User: The target is an ester cyclase from Bacteroidota. Where is the antibody's site?

Advisor: Mostly on helices spanning Lys21 to Pro28 and Val48 to Gly60, plus nearby loops and Lys66 on a strand.

User: The target sequence: MDIASLNKTVVKRFNSAFMEKADLKVLPEIVADDFINHTAAKMVSSDVAGLIRFIEILHGGFSEIKVDIHEMIAEGDLVATRKTIHAVHTGMIFGHAPTGKAVTFSVMDFVKLRGGKYIAHWGQNNVMEVIGQL

The starting antibody Fv: VH: EVQLVESGGGLVQPGGSLRLSCAASGFTSNINDIHWVRQAPGKGLEWVAYIYIEVGDADYADSVKGRFTISADTSKNTAYLQMNSLRAEDTAVYYCSRRAFLDGGGLAFAYWGQGTLVTVSS VL: DIQMTQSPSSLSASVGDRVTITCRASQAIYDFLAWYQQKPGKAPKLLIYAASNLQSGVPSRFSGSGSGTDFTLTISSLQPEDFATYYCQSTYYHYTFGQGTKVEIK

Backbone model:
């Protein structure tokens, strides 16, 4: 199995274990200590702590979180993903009391990996726009 | 109002079993996680286990791995701690706790039950 | 597992004193650290989260500082109701508590 295929497997695991399930134990296995999210939201730091804070915020406000990966393209040490994140608004988030509404977040991102671990992330998404319309 | 209520404590002989319950109420939706924390008489706090209710993922402190199993019933908003092969050192007040999303960013154990006593004695 | 080492294990102080308690993590935990107060027969009460943020309803004489591995809880002017045991806790992984610091009246 080539490097690109192995890297795609890591990205799938990140989305299924971390994003969908909030399994923080996966992070030391698939995210490097020197990881940088170059497009981190203003409310979180750009490092692993920022990833953890983000997932805590997401799972605190939303339940039934499901990631649909639409495309995943790998070349060398980069993996690009176009995905949607589906959830239900069941908790307090940024002053919005639970509404019970189904929401969809659109995400496009790139991750760079070293030795099967994330070292960098760049992305664009509408998470804050969707939350602002609750 | 948010409440956590532990039950199921009691006196048991070494090698015996008990099942603790943590009932959560007053949350507007499914709870994300439940933790068990114990405190032996005159001693400090010891984290024991957690479960993420919706996803079913669980983990344990090394001191209880293989002997304790945490589970949940989402329809009842209740977590359970099955304690097997109990030892004298498991004697403690067992608290359940839940983390809360806190102002300014952060997640900490903001909700605690009042505890249930487990005594393991011959 | 992360080990949390609290210091001192106990101290005696008078009303009005400044009290400092330290907590050291065996590995970096960023700012994922909380401080709790516990009185006999009661559940712990959250004081500080994310190393330095004061929980709602907690008096401003309590403050926290630090990041990474070294953390401090400070009570700027000790009050009669502050005689209690204080615990730090990692909220990163394995949620380990420190051994506790008992603050007693001198």
């Amino acid at each position: 199995m080539d490097i690109a295929s192995l890297n795609k497997t890591v990205v799938k695991r990140f989305n299924s274990a971390f994003m969908e399930k909030a399994d923080l134990k996966v992070l030391p296995e698939i995210v490097a200590d020197d990881f940088i999210n170059h497009t981190a939201a203003k409310m979180v730091s750009s490092d692993v702590a920022g990833l953890i804070r983000f997932i805590e915020i997401l799972h605190g406000g939303f339940s039934e979180i499901k990631v649909d990966i639409h495309e995943m393209i790998a070349e060398g040490d980069l993996v690009a993903t176009r995905k949607t994140i589906h959830a239900v608004h069941t908790g307090m988030i940024f002053g919005h009391a639970p509404t019970g509404k189904a929401v969809t977040f659109s995400v496009m991102d790139f991750v760079k990996l070293r030795g099967g671990k994330y070292i960098a992330h760049w992305g664009q998404n509408n998470v804050m726009e969707v939350i602002g319309q609750l | 109002e948010v409440q956590l209520v532990e039950s199921g404590g009691g006196l048991v002989q070494p090698g015996g079993s008990l099942r603790l319950s943590c009932a959560a109420s007053g949350f507007t939706s499914n709870i994300n996680d439940i933790h068990w924390v114990r405190q032996a008489p005159g001693k400090g706090l010891e984290w024991v286990a957690y479960i993420y209710i919706e996803v079913g993922d669980a983990d344990y402190a090394d001191s209880v791995k293989g002997r304790f199993t945490i589970s949940a019933d989402t329809s009842k908003n209740t977590a359970y701690l099955q304690m097997n092969s109990l030892r004298a050192e498991d004697t403690a007040v067992y608290y359940c706790s839940r983390r809360a999303f806190l102002d300014g960013g952060g997640l900490a154990f903001a909700y605690w039950g009042q505890g249930t006593l487990v005594t393991v004695s011959s | 597992d992360i080990q949390m080492t609290q210091s001192p294990s106990s101290l005696s102080a008078s009303v009005g004193d400044r009290v400092t308690i330290t907590c050291r993590a065996s590995q970096a935990i960023y700012d994922f650290l909380a401080w709790y107060q516990q009185k006999p027969g009661k559940a712990p009460k959250l004081l500080i989260y994310a190393a330095s943020n004061l929980q709602s309803g907690v008096p401003s004489r309590f403050s926290g500082s630090g990041s990474g591995t070294d953390f401090t809880l400070t009570i700027s002017s000790l009050q009669p109701e502050d005689f209690a045991t204080y615990y730090c806790q990692s909220t990163y992984y394995h949620y380990t508590f420190g051994q506790g610091t008992k603050v007693e009246i001198k």

Advisor: Numbering is sequential along each chain, and residues without a chain label are the target's. All structures and outcomes here are computed predictions, not measurements.

User: The first step changes light-chain Tyr30, which rests on Ala49, to Thr, and light-chain Tyr95, without steady contact, to Arg. Does this hurt predicted binding?

Advisor: Yes, badly. No reliable pose emerges, so contacts cannot say which mutation matters.

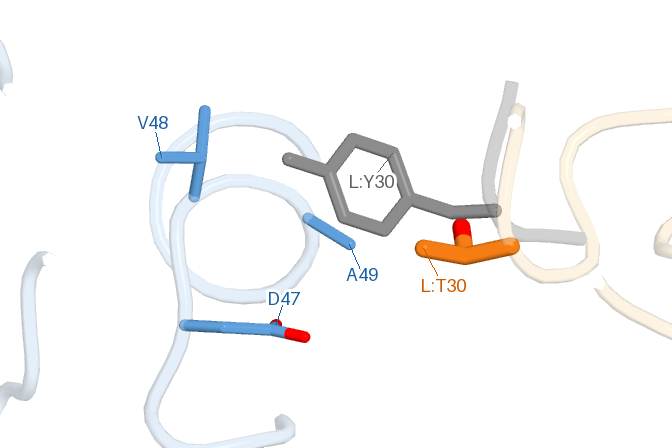
Light-chain Tyr30 to Thr, overlaid on the earlier pose near Asp47, Val48 and Ala49, with the old side chain gray, the new orange and target residues blue. Throughout, dashed lines are the polar contacts of just the one model drawn; a bond that most other predictions lack is treated as absent in the text.

User: Judge light-chain Tyr30 to Phe with light-chain Asp31 to Gln, where the aspartate salt-bridges Arg53. Does predicted binding drop?

Advisor: Yes, steeply, and the pose is uncertain. Phenylalanine keeps the ring, but neutral glutamine cannot replace the salt bridge, a plausible cost.

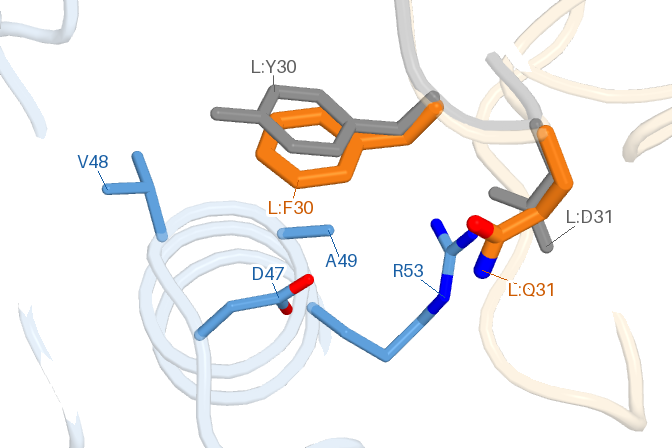
Light-chain Tyr30 to Phe and Asp31 to Gln, overlaid on the earlier pose near Ala49 and Arg53.

User: Heavy-chain Glu54 has no steady partner, and heavy-chain Gly105 grazes Arg53. Do Glu54 to Asn and Gly105 to Glu raise, lower or preserve predicted binding?

Advisor: They lower it greatly, with no dependable pose. The loop may need glycine's flexibility.

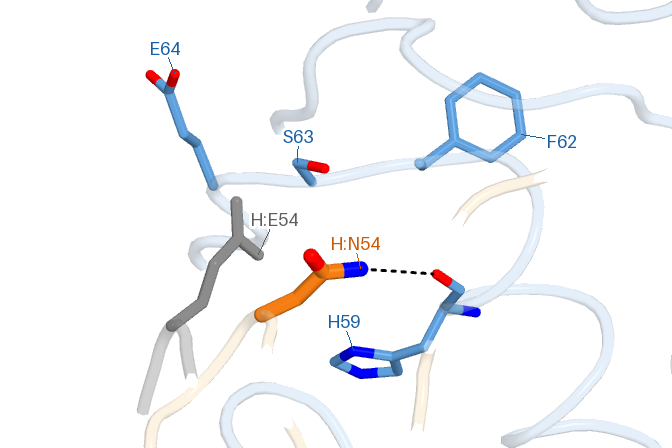
Heavy-chain Glu54 to Asn, near His59, Ser63 and Glu64.

User: Next come heavy-chain Asp57 to Ser and light-chain Phe32 to Trp. The aspartate sits near like-charged Asp23; the phenylalanine contacts Ala49, Ile52 and Arg53. Does predicted binding suffer?

Advisor: Yes, and the placement is doubtful. Serine should ease repulsion, so tryptophan's bulk may be responsible.

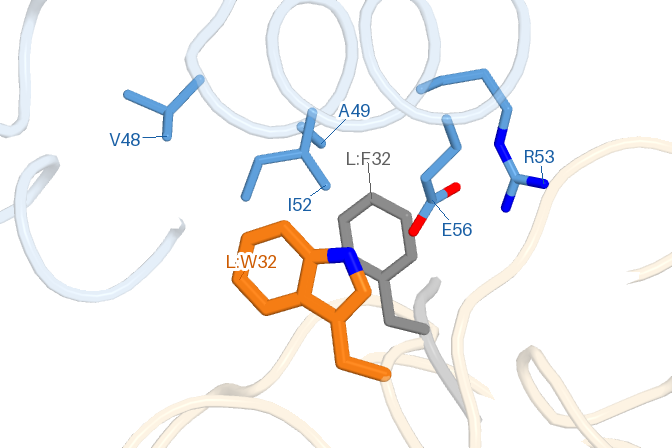
Light-chain Phe32 to Trp, beside Ala49, Ile52 and Arg53.

User: Judge heavy-chain Ser29 to Ala with light-chain Tyr95 to Arg, both lacking steady contacts beforehand. Does modelled binding fall?

Advisor: Yes, sharply, without a trustworthy pose. Both variants with this arginine fare poorly, so it may disturb the antibody's loops, though it never appears alone.

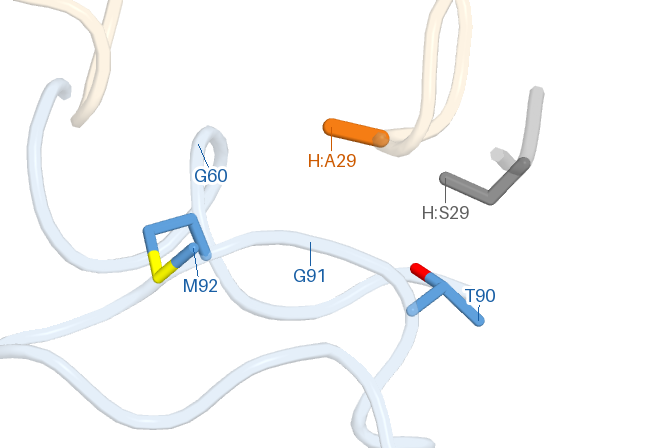
Heavy-chain Ser29 to Ala, overlaid on the earlier pose near Thr90 and Met92.

User: What about heavy-chain Gly105 to Pro, by Arg53, with light-chain Phe32 to Ile, on the Ala49 and Ile52 patch?

Advisor: Predicted binding is far lower, and the pose again unresolved. Proline stiffens the backbone and isoleucine lacks a flat ring; either could spoil the fit.

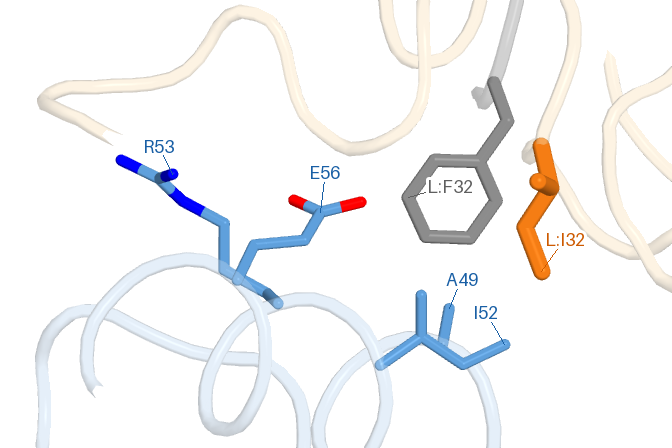
Light-chain Phe32 to Ile, beside Ala49, Ile52 and Arg53.

User: Heavy-chain Val55 brushes Lys21, and light-chain Tyr93 lies against Leu24, Leu27 and Pro28. Do Val55 to Asp and Tyr93 to Leu hurt predicted binding?

Advisor: No, they help greatly, and this becomes the working design. The leucine contacts Leu24 and Pro28, perhaps fitting that nonpolar patch better. The aspartate has no steady partner, though its charge may suit nearby Lys21. Neither can take sole credit.

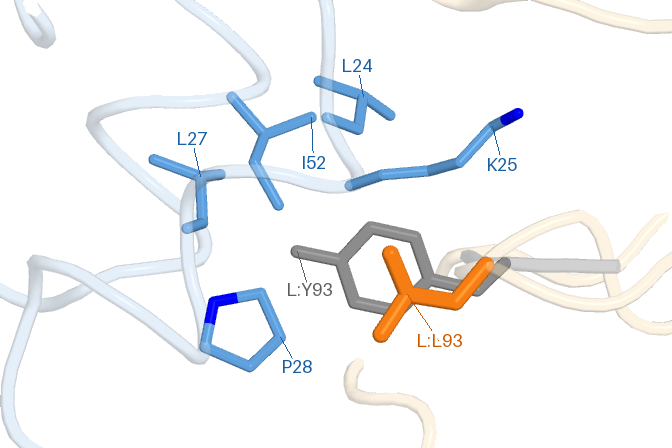
Light-chain Tyr93 to Leu, near Leu24, Leu27 and Pro28.

User: Judge light-chain His94 to Asp, at a position without steady target contact. Does predicted binding drop?

Advisor: No, it climbs substantially, and the mutation is kept. The aspartate has no steady contact either, so the effect seems indirect. Heavy-chain Ile31, Trp47 and Tyr50 gain contacts with His59, Lys25 and Asp23 respectively, while heavy-chain Phe101 and Gly106 let go of Gly60 and Glu56.

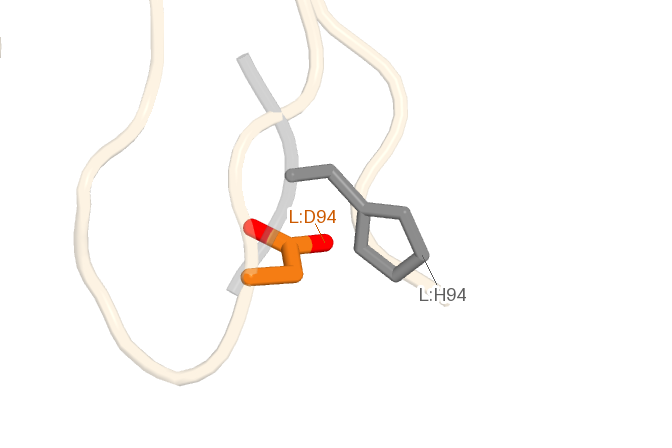
Light-chain His94 to Asp, with no target residue close enough to draw.

User: Heavy-chain Arg99 hydrogen-bonds the backbone of Lys21 and Ala22, and light-chain Tyr92 covers Ala49 and Ile52. Which way do Arg99 to Tyr and Tyr92 to His move predicted binding?

Advisor: Down. The new tyrosine finds no steady partner, and the histidine only skims Ile52. Lost hydrogen bonds and thinner packing probably both contribute.

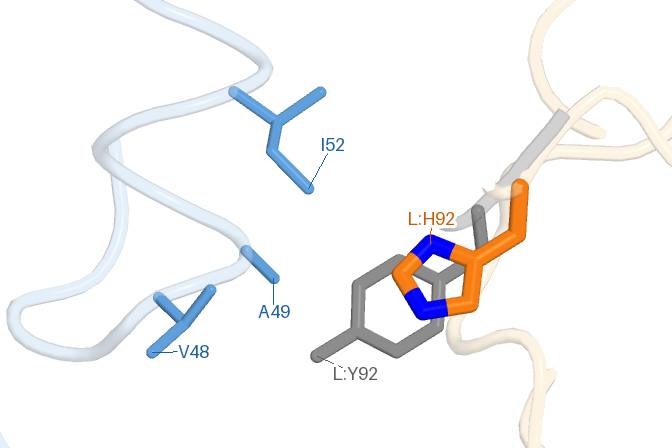
Light-chain Tyr92 to His, near Val48, Ala49 and Ile52.

User: Heavy-chain Gly105 now hydrogen-bonds Arg53 through its backbone. Does Gly105 to Asn alone hurt predicted binding?

Advisor: Yes, although asparagine also hydrogen-bonds Arg53. Every replacement tried here accompanies a decline, suggesting the loop needs glycine's small size or flexibility.

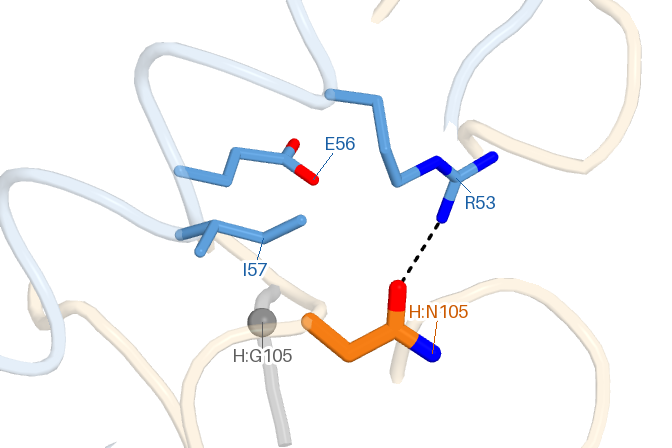
Heavy-chain Gly105 to Asn, near Arg53, Glu56 and Ile57.

User: Judge heavy-chain Tyr52 to Ala with light-chain Leu93 to Ile. The tyrosine leans on Lys21 and hydrogen-bonds its backbone; the leucine currently touches Leu27 and Ile52. Does predicted binding drop?

Advisor: Yes, heavily. The alanine loses hold of Lys21, and the isoleucine shifts to Pro28. Removing both ring and hydroxyl is probably the larger cost.

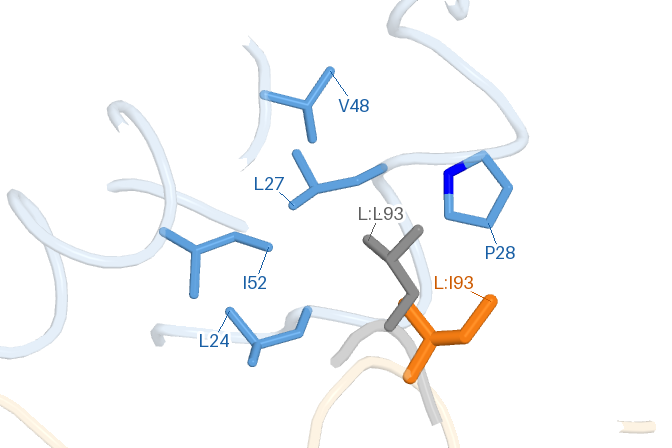
Light-chain Leu93 to Ile, near Leu27, Pro28 and Ile52.

User: Heavy-chain Asn30 hydrogen-bonds the Glu64 backbone, and heavy-chain Phe101 nestles against Ala22, Glu56 and His59. How do Asn30 to Thr and Phe101 to Leu affect predicted binding?

Advisor: They lower it greatly. The threonine loses Glu64, the leucine reaches only Gly60, and heavy-chain Arg99 loses its bond to Lys21. The ring may have braced both helices.

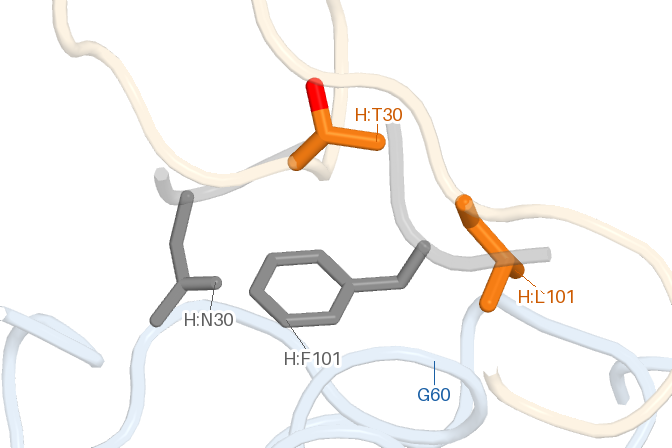
Heavy-chain Asn30 to Thr and Phe101 to Leu near Gly60, with the old binder overlaid on the new pose.

User: Does light-chain Leu93 to Ala, trimming the side chain against Leu27 and Ile52, hurt predicted binding?

Advisor: Yes. The alanine touches just Pro28, and heavy-chain Asp59 loses a salt bridge with Lys25. A methyl group seems too small for this patch.

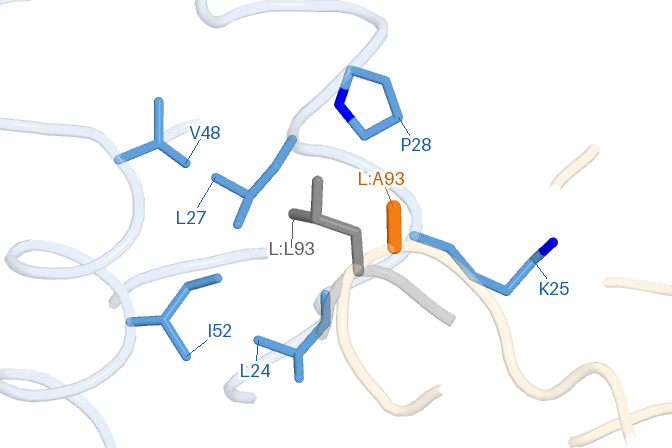
Light-chain Leu93 to Ala, near Leu27, Pro28 and Ile52.

User: Judge heavy-chain Tyr50 to Leu with heavy-chain Leu107 to Ile. The tyrosine hydrogen-bonds Asp23 and touches Lys25; the leucine meets Glu56. Does predicted binding drop?

Advisor: No, it rises, and both join the working design. The new leucine has no steady contact, and the isoleucine stays on Glu56. Some contacts elsewhere disappear, but heavy-chain Glu54 gains a salt bridge with Lys66 and heavy-chain Gly106 regains its backbone bond to Glu56. The antibody may simply settle better.

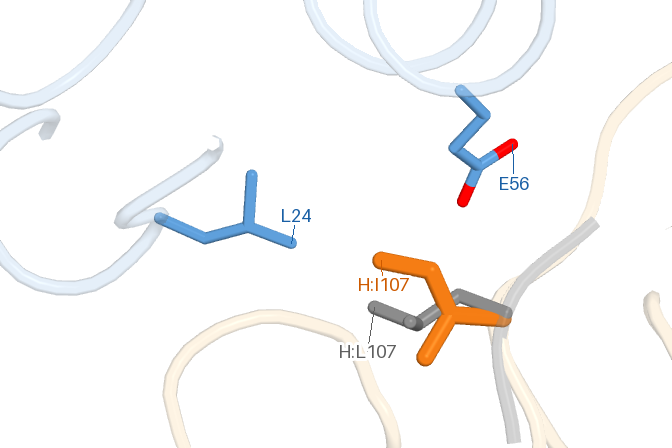
Heavy-chain Leu107 to Ile, beside Leu24 and Glu56.

User: Heavy-chain Asp55 now salt-bridges Lys21, and heavy-chain Asp103 grazes Met92. Do Asp55 to Val and Asp103 to Gly raise, lower or preserve predicted binding?

Advisor: They lower it. The valine merely rests on Lys21, the glycine has no steady contact, and the Lys66 bridge goes too. This suggests Lys21 favors an acidic partner, though the glycine may contribute.

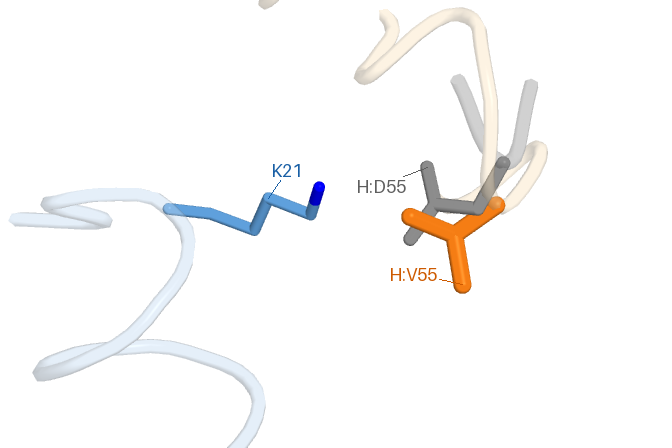
Heavy-chain Asp55 to Val, beside Lys21.

User: Does heavy-chain Glu54 to Gln, at the salt bridge with Lys66, hurt predicted binding?

Advisor: No, it is essentially unchanged, and the glutamate stays. Glutamine only brushes Glu20, Lys21, Ile65 and Lys66, so that bridge appears dispensable.

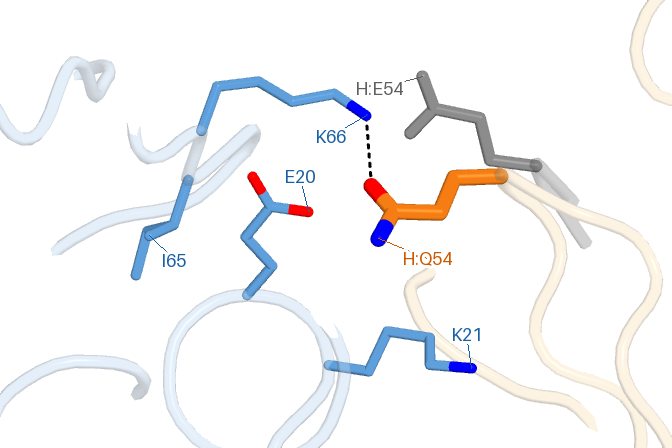
Heavy-chain Glu54 to Gln, near Glu20, Lys21, Ile65 and Lys66.

User: Judge heavy-chain Asp59 to Glu with light-chain Leu93 to Ile. The aspartate salt-bridges Lys25; the leucine now touches Leu24 and Pro28. Does predicted binding drop?

Advisor: No, it holds steady, and neither is adopted. The glutamate lies against Lys25, near like-charged Asp23, without the bridge. The isoleucine keeps leucine's contacts, which points toward heavy-chain Tyr52 to Ala as the cause of the earlier decline.

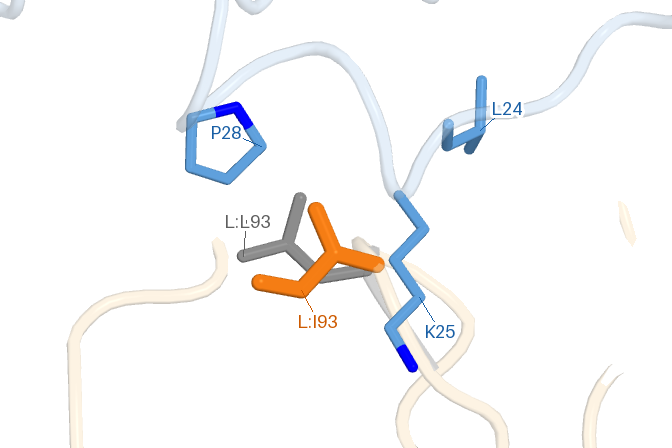
Light-chain Leu93 to Ile, near Leu24, Lys25 and Pro28.

User: Which design is best overall?

Advisor: The one carrying heavy-chain Tyr50 to Leu, Val55 to Asp and Leu107 to Ile, plus light-chain Tyr93 to Leu and His94 to Asp. It has a confidently modelled interface and far better predicted binding than the start.

Its sequence: VH: EVQLVESGGGLVQPGGSLRLSCAASGFTSNINDIHWVRQAPGKGLEWVALIYIEDGDADYADSVKGRFTISADTSKNTAYLQMNSLRAEDTAVYYCSRRAFLDGGGIAFAYWGQGTLVTVSS VL: DIQMTQSPSSLSASVGDRVTITCRASQAIYDFLAWYQQKPGKAPKLLIYAASNLQSGVPSRFSGSGSGTDFTLTISSLQPEDFATYYCQSTYLDYTFGQGTKVEIK

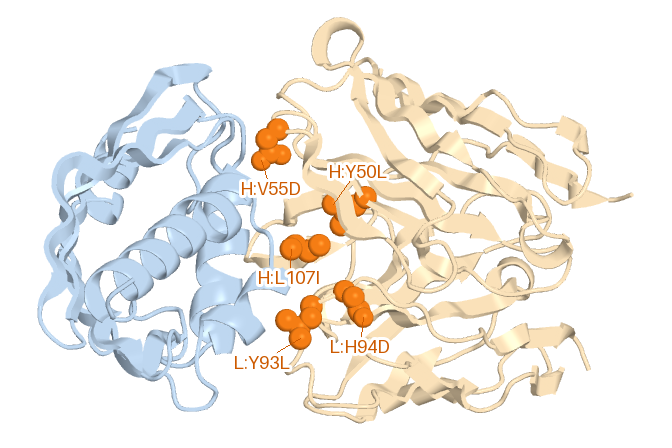
The final complex, target pale blue and antibody pale orange, with side chains that differ from the start as orange spheres.

User: What does this target want from a binder?

Advisor: The predictions favor aromatic rings at light-chain 30, 32 and 92 over the Ala49 and Ile52 surface, at heavy-chain 52 against Lys21, and at heavy-chain 101 between Ala22 and His59. They favor leucine or isoleucine at light-chain 93 for Leu24 and Pro28, and acids at heavy-chain 55 for Lys21 and light-chain 31 for Arg53. Heavy-chain Arg99 and Asn30 supply hydrogen bonds, while light-chain Asp94 seems to help indirectly.

They disfavor replacing heavy-chain Gly105, shrinking light-chain 93 to alanine and, less certainly, losing those rings, enlarging light-chain Phe32 or putting arginine at light-chain 95. Much of this rests on paired mutations, so individual roles remain inferences.